Nanobody variants against a staphylococcal DUF7166 protein

The target was a DUF7166 domain-containing protein from Staphylococcus.

Target sequence: MEQEQKDVIQDIYTTLGTTVGDKATEYEHHFKEGHNEWTETVDREQNLQAIIEWAIQQIENNFDGVK

Starting nanobody, numbered sequentially along its chain: EVQLVESGGGVVQPGRSLRLSCAASGFTLRHYTMHWVRQAPGKGLEWIGNIYYNGNANYNPSLKSLVTISRDDSTNTLYLQMNSLRAEDTAIYYCARRYIDSGFNILAYWGKGTLVTVSS

Structure prediction before any mutation:
């Protein structure tokens, strides 16, 4: 396994580990459209969905044949 | 490669219903938050709603009574049901997939859109 792939796996592992212990109920998410950037407060379900999607993205982007 | 193709648009009379489809390829649809967005002639983009992996949907409050978003995981297809159509619902309708880039939520993948014209 290449070092870059190990780093990606470590990032996913750390993020999921932090998420498991997180007890917050409101989260600030950042959004971007063109040159505009803003934030919105999201609930715990929306935050977990984003983390899961991000992890799937990281796997798909960095490991061939995963879809 | 991620691709989204909308279909089902056309000319409809006011008061009628219409179901739009969004065929997804290059990714598993239910893994991602999907959105419907529309753009009326000469207007900006208007968010219609989204659907989460678990099938829960959220809607623009001004459209909530008129639209339903659903998904068929077996065909990798997203749907928008629109009821009681009005002339102001004339627009190009797009489906889009969220992408999280360096901590930012963006709609990075869009279909070409499908035109709905509500006219007598």
């Amino acid at each position: 396994m290449e070092q870059e792939q190990k780093d990606v796996i470590q990032d996913i592992y750390t993020t999921l580990g932090t998420t498991v212990g997180d007890k917050a109920t409101e989260y600030e998410h950042h959004f971007k459209e063109g040159h505009n950037e803003w934030t919105e407060t999201v609930d715990r379900e929306q935050n977990l969905q984003a983390i899961i999607e991000w992890a799937i993205q990281q796997i798909e982007n960095n490991f061939d044949g995963v879809k | 490669e991620v691709q989204l193709v909308e279909s089902g648009g056309g000319v409809v009379q006011p008061g009628r219903s219409l179901r739009l489809s969004c065929a997804a390829s290059g990714f598993t649809l239910r893994h991602y938050t999907m959105h419907w967005v529309r753009q009326a002639p000469g207007k900006g983009l208007e968010w219609i709603g989204n659907i989460y992996y678990n099938g829960n949907a959220n809607y623009n409050p001004s459209l909530k009574s008129l639209v339903t978003i659903s998904r068929d995981d077996s065909t990798n297809t997203l749907y928008l049901q629109m009821n009681s159509l009005r002339a102001e619902d004339t627009a190009i309708y797009y489906c889009a997939r969220r992408y999280i880039d360096s901590g930012f939520n963006i709609l990075a993948y869009w279909g070409k859109g499908t035109l709905v014209t509500v006219s007598s």

All structures were predicted, and all outcomes were computed from their interfaces rather than measured.

The first variant was T33H/Y53S. The binder's Thr33 had hydrogen-bonded to target Glu53, and its Tyr53 had rested against target Gln49. Predicted binding was weaker than that of the starting design, which remained the baseline. No reliable binding arrangement emerged, so it was only a guess that histidine fitted poorly in place of the small threonine.

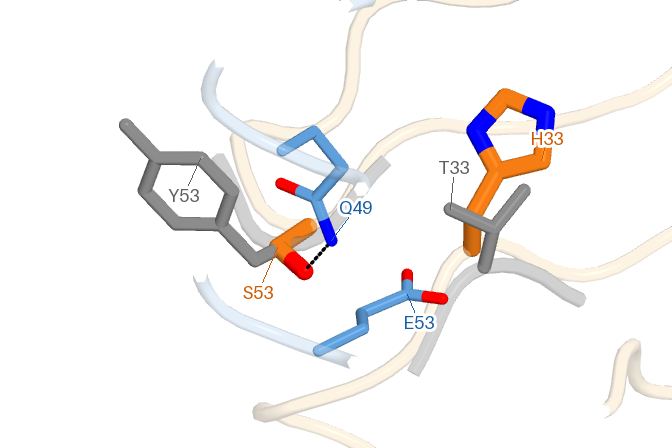
T33H/Y53S near target Gln49 and Glu53, with old side chains in gray, new ones in orange and target residues in blue. Only one of the repeated predictions is pictured each time, with dashes for its possible hydrogen bonds; the description keeps to bonds found in a majority of the models.

F104Y/N105H changed CDR3, where Phe104 lay against target His30, Phe31, Lys32 and Glu37, and Asn105 paired its backbone with the target's His30 and Lys32. Grafting these swaps onto the baseline improved its predicted grip, and both were kept. The hydroxyl of Tyr104 added a hydrogen bond to target Glu37, while His105 preserved the pairing and reached target His29. Either addition could have reinforced the hold on these strands.

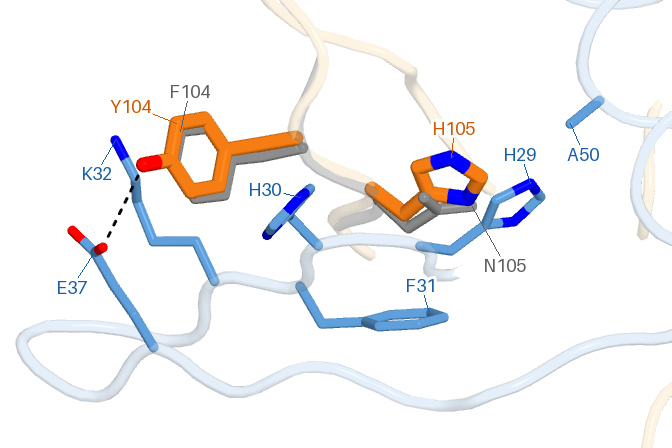
F104Y/N105H beside target His29, His30, Phe31, Lys32 and Glu37.

T33S/Y52F/Y53K altered residues facing the target helix: Thr33 had hydrogen-bonded to its Gln49 and Glu53, Tyr52 to Gln46, and the backbone of Tyr53 to Gln49. If tested, this variant was expected to come out behind the baseline. It could not be placed with confidence, leaving the cause uncertain, although phenylalanine lacks tyrosine's hydrogen-bonding hydroxyl.

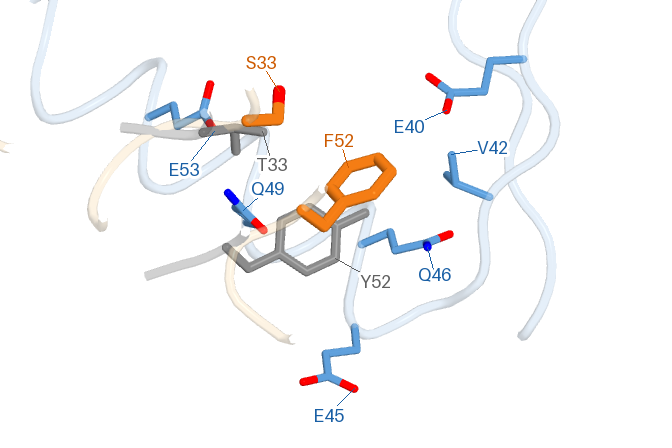
T33S and Y52F with target residues including Gln46, Gln49 and Glu53.

Y32R/Y52W/H105Y involved every binding loop. Tyr32 had touched target Glu53, Ile56 and Glu60, Tyr52 had met target Gln46 and Gln49, and His105 had lain along the target strand. Modelled binding was far weaker than the baseline's. Larger rings at binder positions 52 and 105 might have crowded the interface, but without a dependable structure no single swap could be blamed.

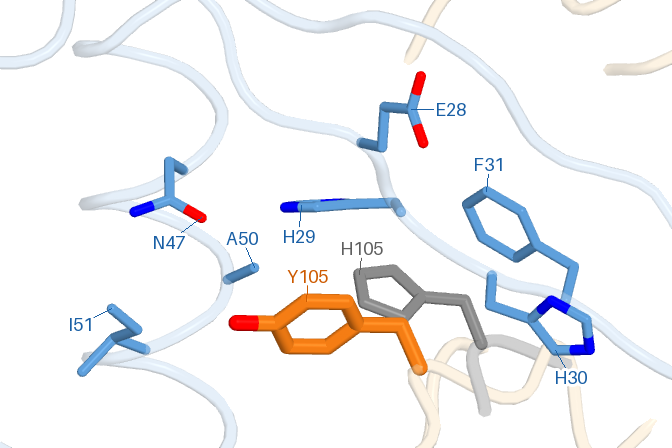
H105Y among target His29, His30, Phe31 and Ala50.

H31F/Y104F/H105E replaced a histidine touching target Ile56, the tyrosine bonded to target Glu37 and the histidine against target His29 and Phe31. The swaps loosened the predicted grip. Phe31 of the binder still touched Ile56, and Glu105 kept the backbone pairing while hydrogen-bonding to His29. Phe104 lost the bond to Glu37, a plausible cost, as was losing the ring at 105.

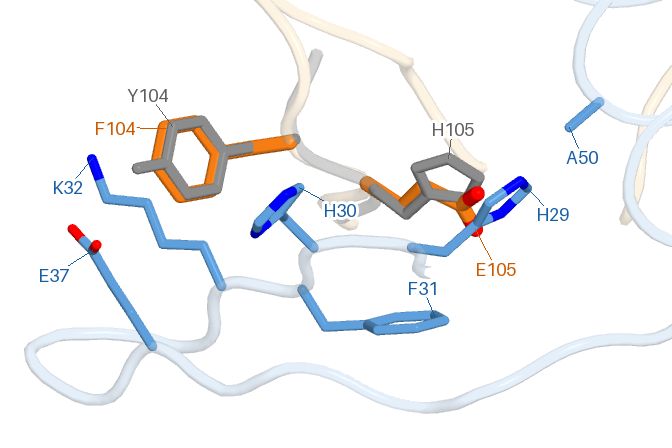
Y104F and H105E beside target His29, His30, Phe31, Lys32 and Glu37.

In Y32R/N56S, the outgoing tyrosine had hydrogen-bonded to target Glu60 and the asparagine to target Glu45. The variant was predicted to finish far ahead and became the baseline. Arg32 formed a salt bridge with Glu60, Ser56 bonded to target Gln46, and binder Asn50 and Tyr52 gained bonds to target Glu40, though some contacts elsewhere lapsed. A positive charge probably suited this acidic helix, but the shorter serine may also have helped CDR2 settle.

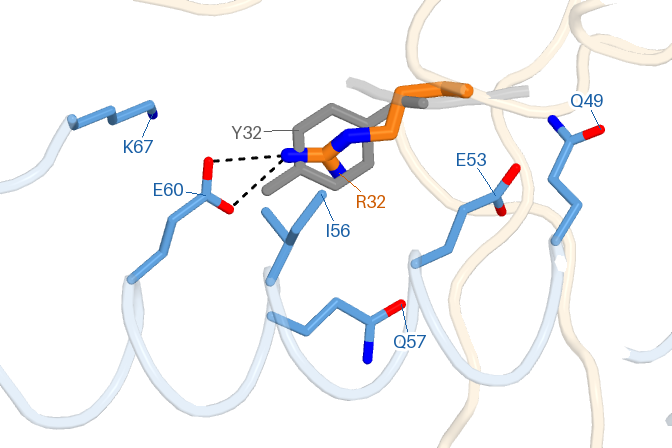
Y32R near target Glu53, Ile56, Gln57 and Glu60.

R30S/Y53L removed an arginine with no lasting target contact and a tyrosine that touched target Glu45 and Gln49. Computed binding was weaker than that of the baseline. Ser30 also made no steady contact, while Leu53 kept the backbone bond to Gln49 but left Glu45 for target Glu53. Lost hydrogen bonds, including that of binder Thr33 to Gln49, or reduced positive charge could have been responsible.

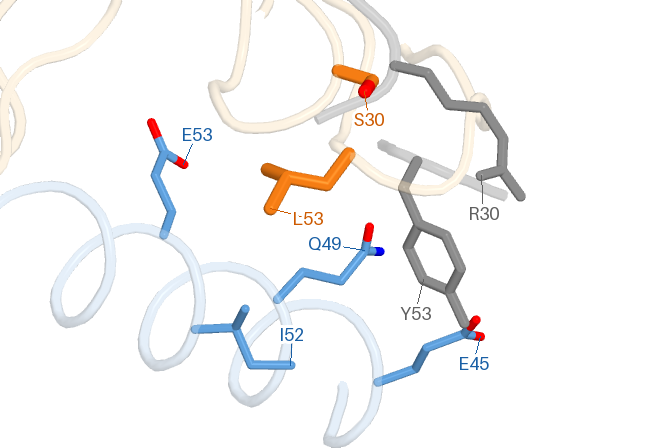
R30S/Y53L with target Glu45, Gln49, Ile52 and Glu53.

Y53L/N58K paired the same leucine swap with replacement of Asn58, which had hydrogen-bonded to target Glu40 and Gln46. This left the predicted grip about unchanged, and the baseline stood. Leu53 behaved as before, while Lys58 made a salt bridge with Glu40 and bonded to the backbone of target Thr41. Those gains may have balanced the polar contacts given up.

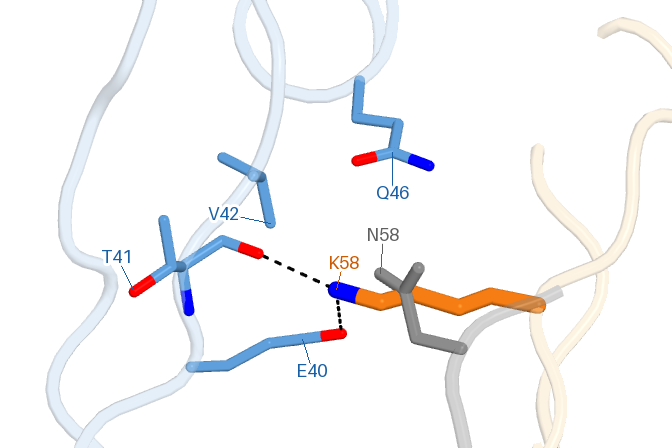
N58K beside target Glu40, Thr41, Val42 and Gln46.

Y53L/R98G combined the leucine with removal of a CDR3 arginine that had touched target His29, Phe31 and Ala50 and formed a salt bridge with target Glu53. The pair came out ahead in the prediction and was carried forward. Gly98 only grazed Glu53, Leu53 leaned on it, and binder Trp47 and Asn54 gained contacts with target Glu40 and Gln49, respectively. Removing the bulky arginine perhaps allowed a fit worth more than its salt bridge.

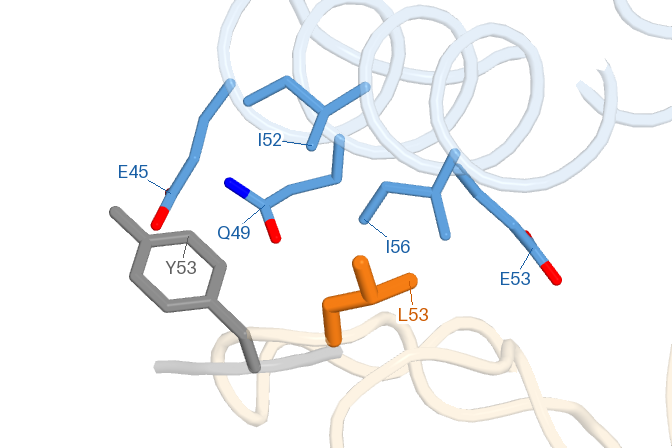
Y53L near target Glu45, Gln49 and Glu53.

Before L29F/N58K/I100Q, Leu29 had no stable target contact, Asn58 only skimmed the surface, and Ile100 sat against target Ala50, Glu53 and Trp54. Predicted binding was stronger, making this the new baseline. Gln100 stayed against Trp54 and added hydrogen bonds to Glu53 and the Ala50 backbone, while Lys58 reached target Glu40 and Thr41. These polar additions were the likeliest explanation, though Phe29, still without a steady contact, could have acted indirectly.

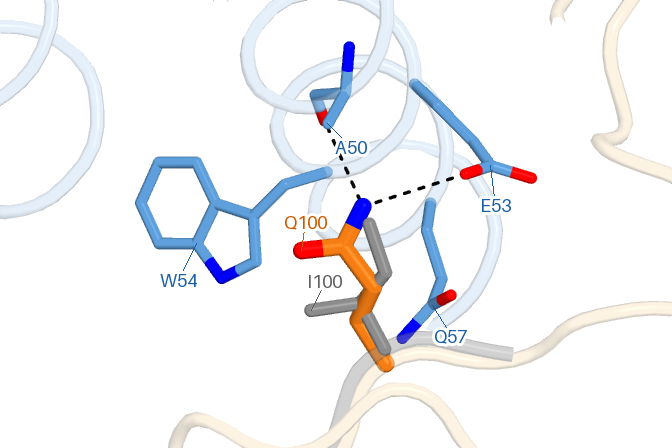
I100Q among target Ala50, Glu53, Trp54 and Gln57.

R32Y/Q100F/Y104K replaced the binder's partners for target Glu60, Glu53 and Glu37, respectively. Adding these swaps loosened the modelled grip. Tyr32 touched only target Gln57, Phe100 shifted to target His29 and Ala50, and Lys104 retained only target His30. All had let go of their glutamates, which probably outweighed the new packing elsewhere.

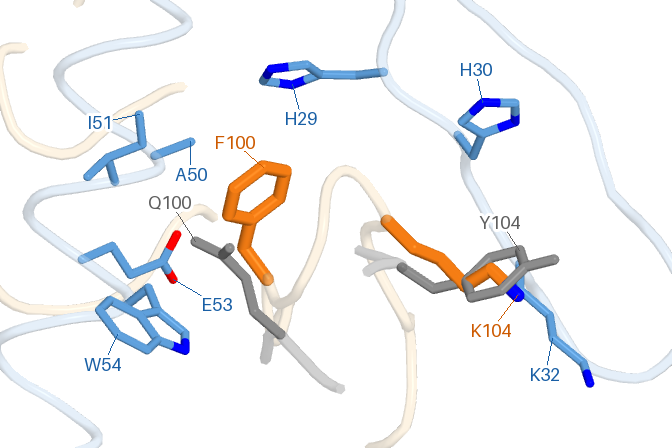
Q100F and Y104K with target His29, His30, Lys32, Ala50, Glu53 and Trp54.

Y52F/Q100V changed the tyrosine lying against target Gln46 and Gln49 and the glutamine bonded to target Ala50 and Glu53. The variant was expected to fall behind the baseline. Phe52 kept the same packing, whereas Val100 held the backbone bond to target Gln57 but lost the side-chain hydrogen bonds and the contact with target Trp54. That pointed toward position 100 without isolating it.

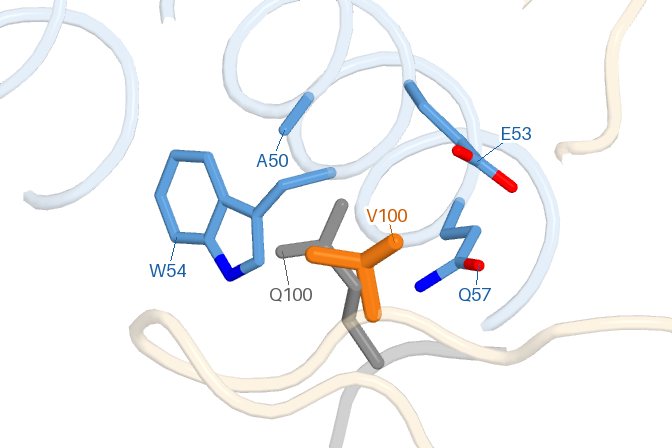
Q100V beside target Ala50, Glu53, Trp54 and Gln57.

K58G/Y99L/Q100F exchanged that glutamine again, along with Lys58, which had touched target Glu40 and Thr41, and Tyr99, which had met target Gln57 and Asn61. Computed binding was on par with the baseline, which was retained. Gly58 and Leu99 scarcely reached the target, and Phe100 again moved to its His29 and Ala50. New contacts from binder Trp47 to target Phe31 and binder Asp101 to target Trp54 may have compensated, though similar gains had not rescued R32Y/Q100F/Y104K.

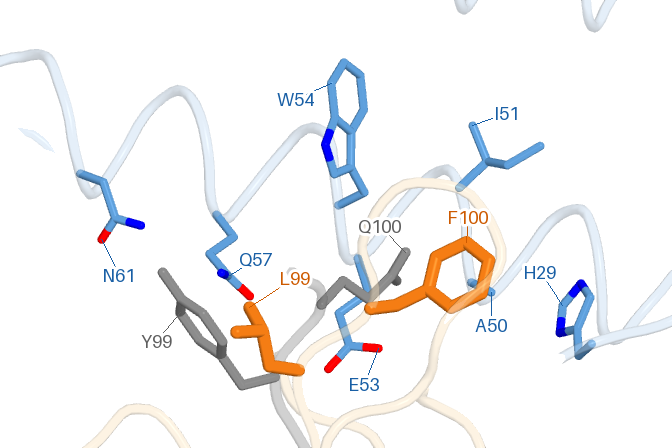
Y99L and Q100F with target His29, Ala50, Trp54, Gln57 and Asn61.

L53V/K58R altered CDR2, where leucine rested on target Glu53 and lysine on target Glu40. The swaps greatly loosened the predicted grip. Val53 moved to target Gln49, and Arg58 formed a salt bridge with Glu40 while spreading onto target Val42 and Gln46. Binder Asn54 and Ser56 lost their bonds to Gln49 and Gln46, suggesting that even chemically conservative changes could unsettle this loop.

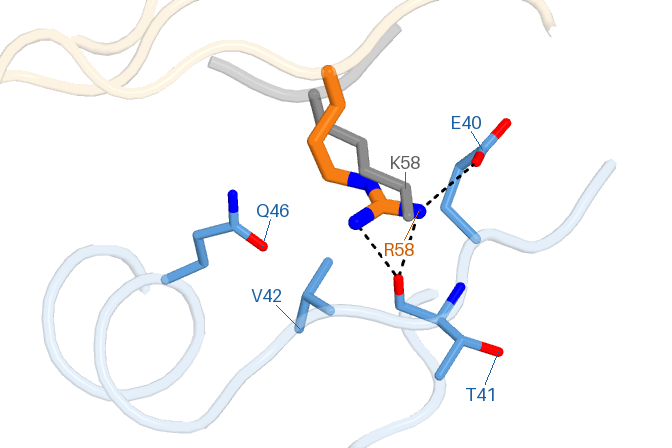
K58R near target Glu40, Thr41, Val42 and Gln46.

T33Y/Y104D replaced the threonine hydrogen-bonded to target Glu53 and the tyrosine covering target His30, Lys32 and Glu37. The prediction put it far behind the baseline. Tyr33 touched Glu53 without hydrogen bonding, and Asp104 formed a salt bridge with Lys32 but abandoned its other partners. New charge pairs, including binder Arg32 with target Glu53, apparently could not replace the lost bonds and aromatic packing.

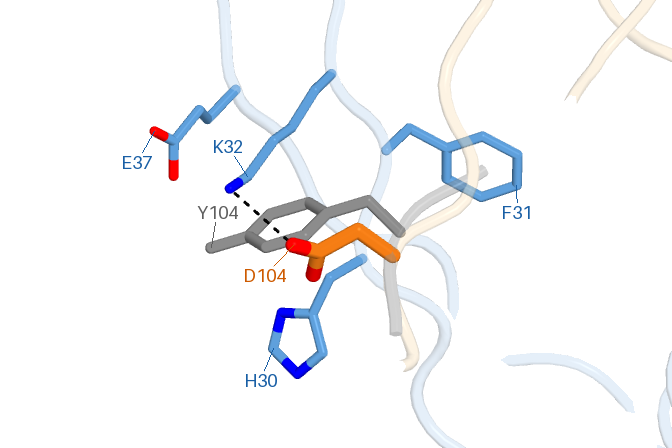
Y104D beside target His30, Phe31, Lys32 and Glu37.

R32Y/S56N restored starting residues where Arg32 had engaged target Gln57 and Glu60 and Ser56 had bonded to target Gln46. Predicted binding was far weaker than the baseline's. Tyr32 merely brushed target Glu53 and Glu60, while Asn56 bonded to both Glu45 and Gln46 of the target. The lost salt bridge seemed the likelier cause, although the two swaps were not separated.

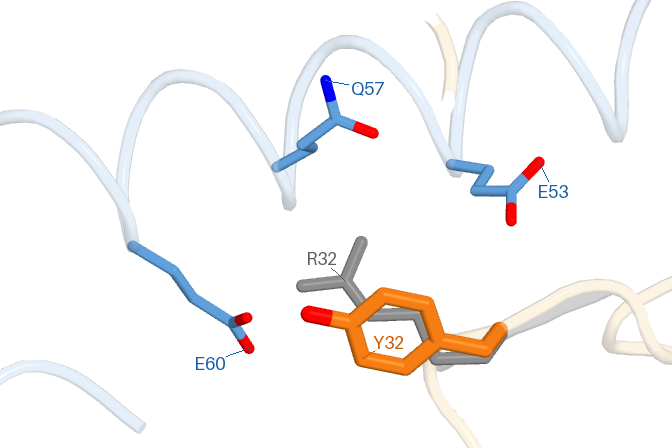
R32Y near target Glu53, Gln57 and Glu60.

The best design overall was the baseline established by L29F/N58K/I100Q. It carried L29F/Y32R/Y53L/N56S/N58K/R98G/I100Q/F104Y/N105H and was predicted to bind far better than the start, with a confidently modelled interface.

Final sequence: EVQLVESGGGVVQPGRSLRLSCAASGFTFRHRTMHWVRQAPGKGLEWIGNIYLNGSAKYNPSLKSLVTISRDDSTNTLYLQMNSLRAEDTAIYYCARGYQDSGYHILAYWGKGTLVTVSS

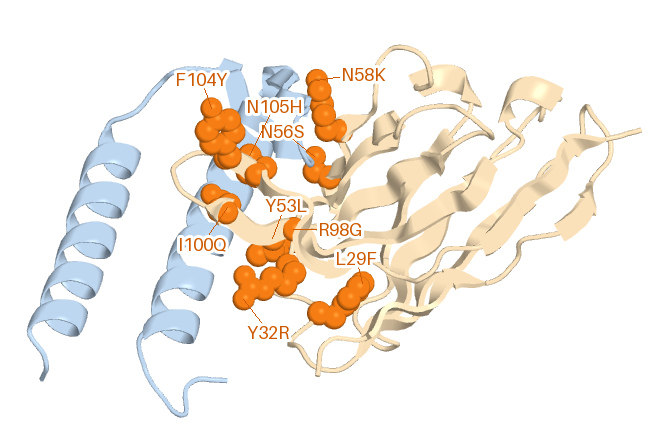
The final complex, with the target in pale blue, the binder in pale orange and side chains that differ from the start as orange spheres.

Along the target helix, the predictions favored charged and polar binder residues: Arg32 for Glu60, a small Thr33 for Glu53, and Ser56 for Gln46. Gln100 suited the site around target Ala50, Glu53 and Trp54, although phenylalanine was tolerated in one combination. On the target strands, they favored Tyr104, offering a ring and a hydroxyl toward Glu37, and His105, with its backbone paired to His30 and Lys32. Binder Leu53 appeared in an improvement only alongside Gly98, and Lys58 fitted near target Glu40 without being indispensable.

The predictions disfavored variants with a bulky residue at binder position 33, a charged residue at 104, a return to tyrosine at 32, or Val53 together with Arg58. Added salt bridges did not pay when surrounding hydrogen bonds and packing were lost with nothing comparable in return. Because every variant combined swaps, these preferences applied most securely to the combinations tried.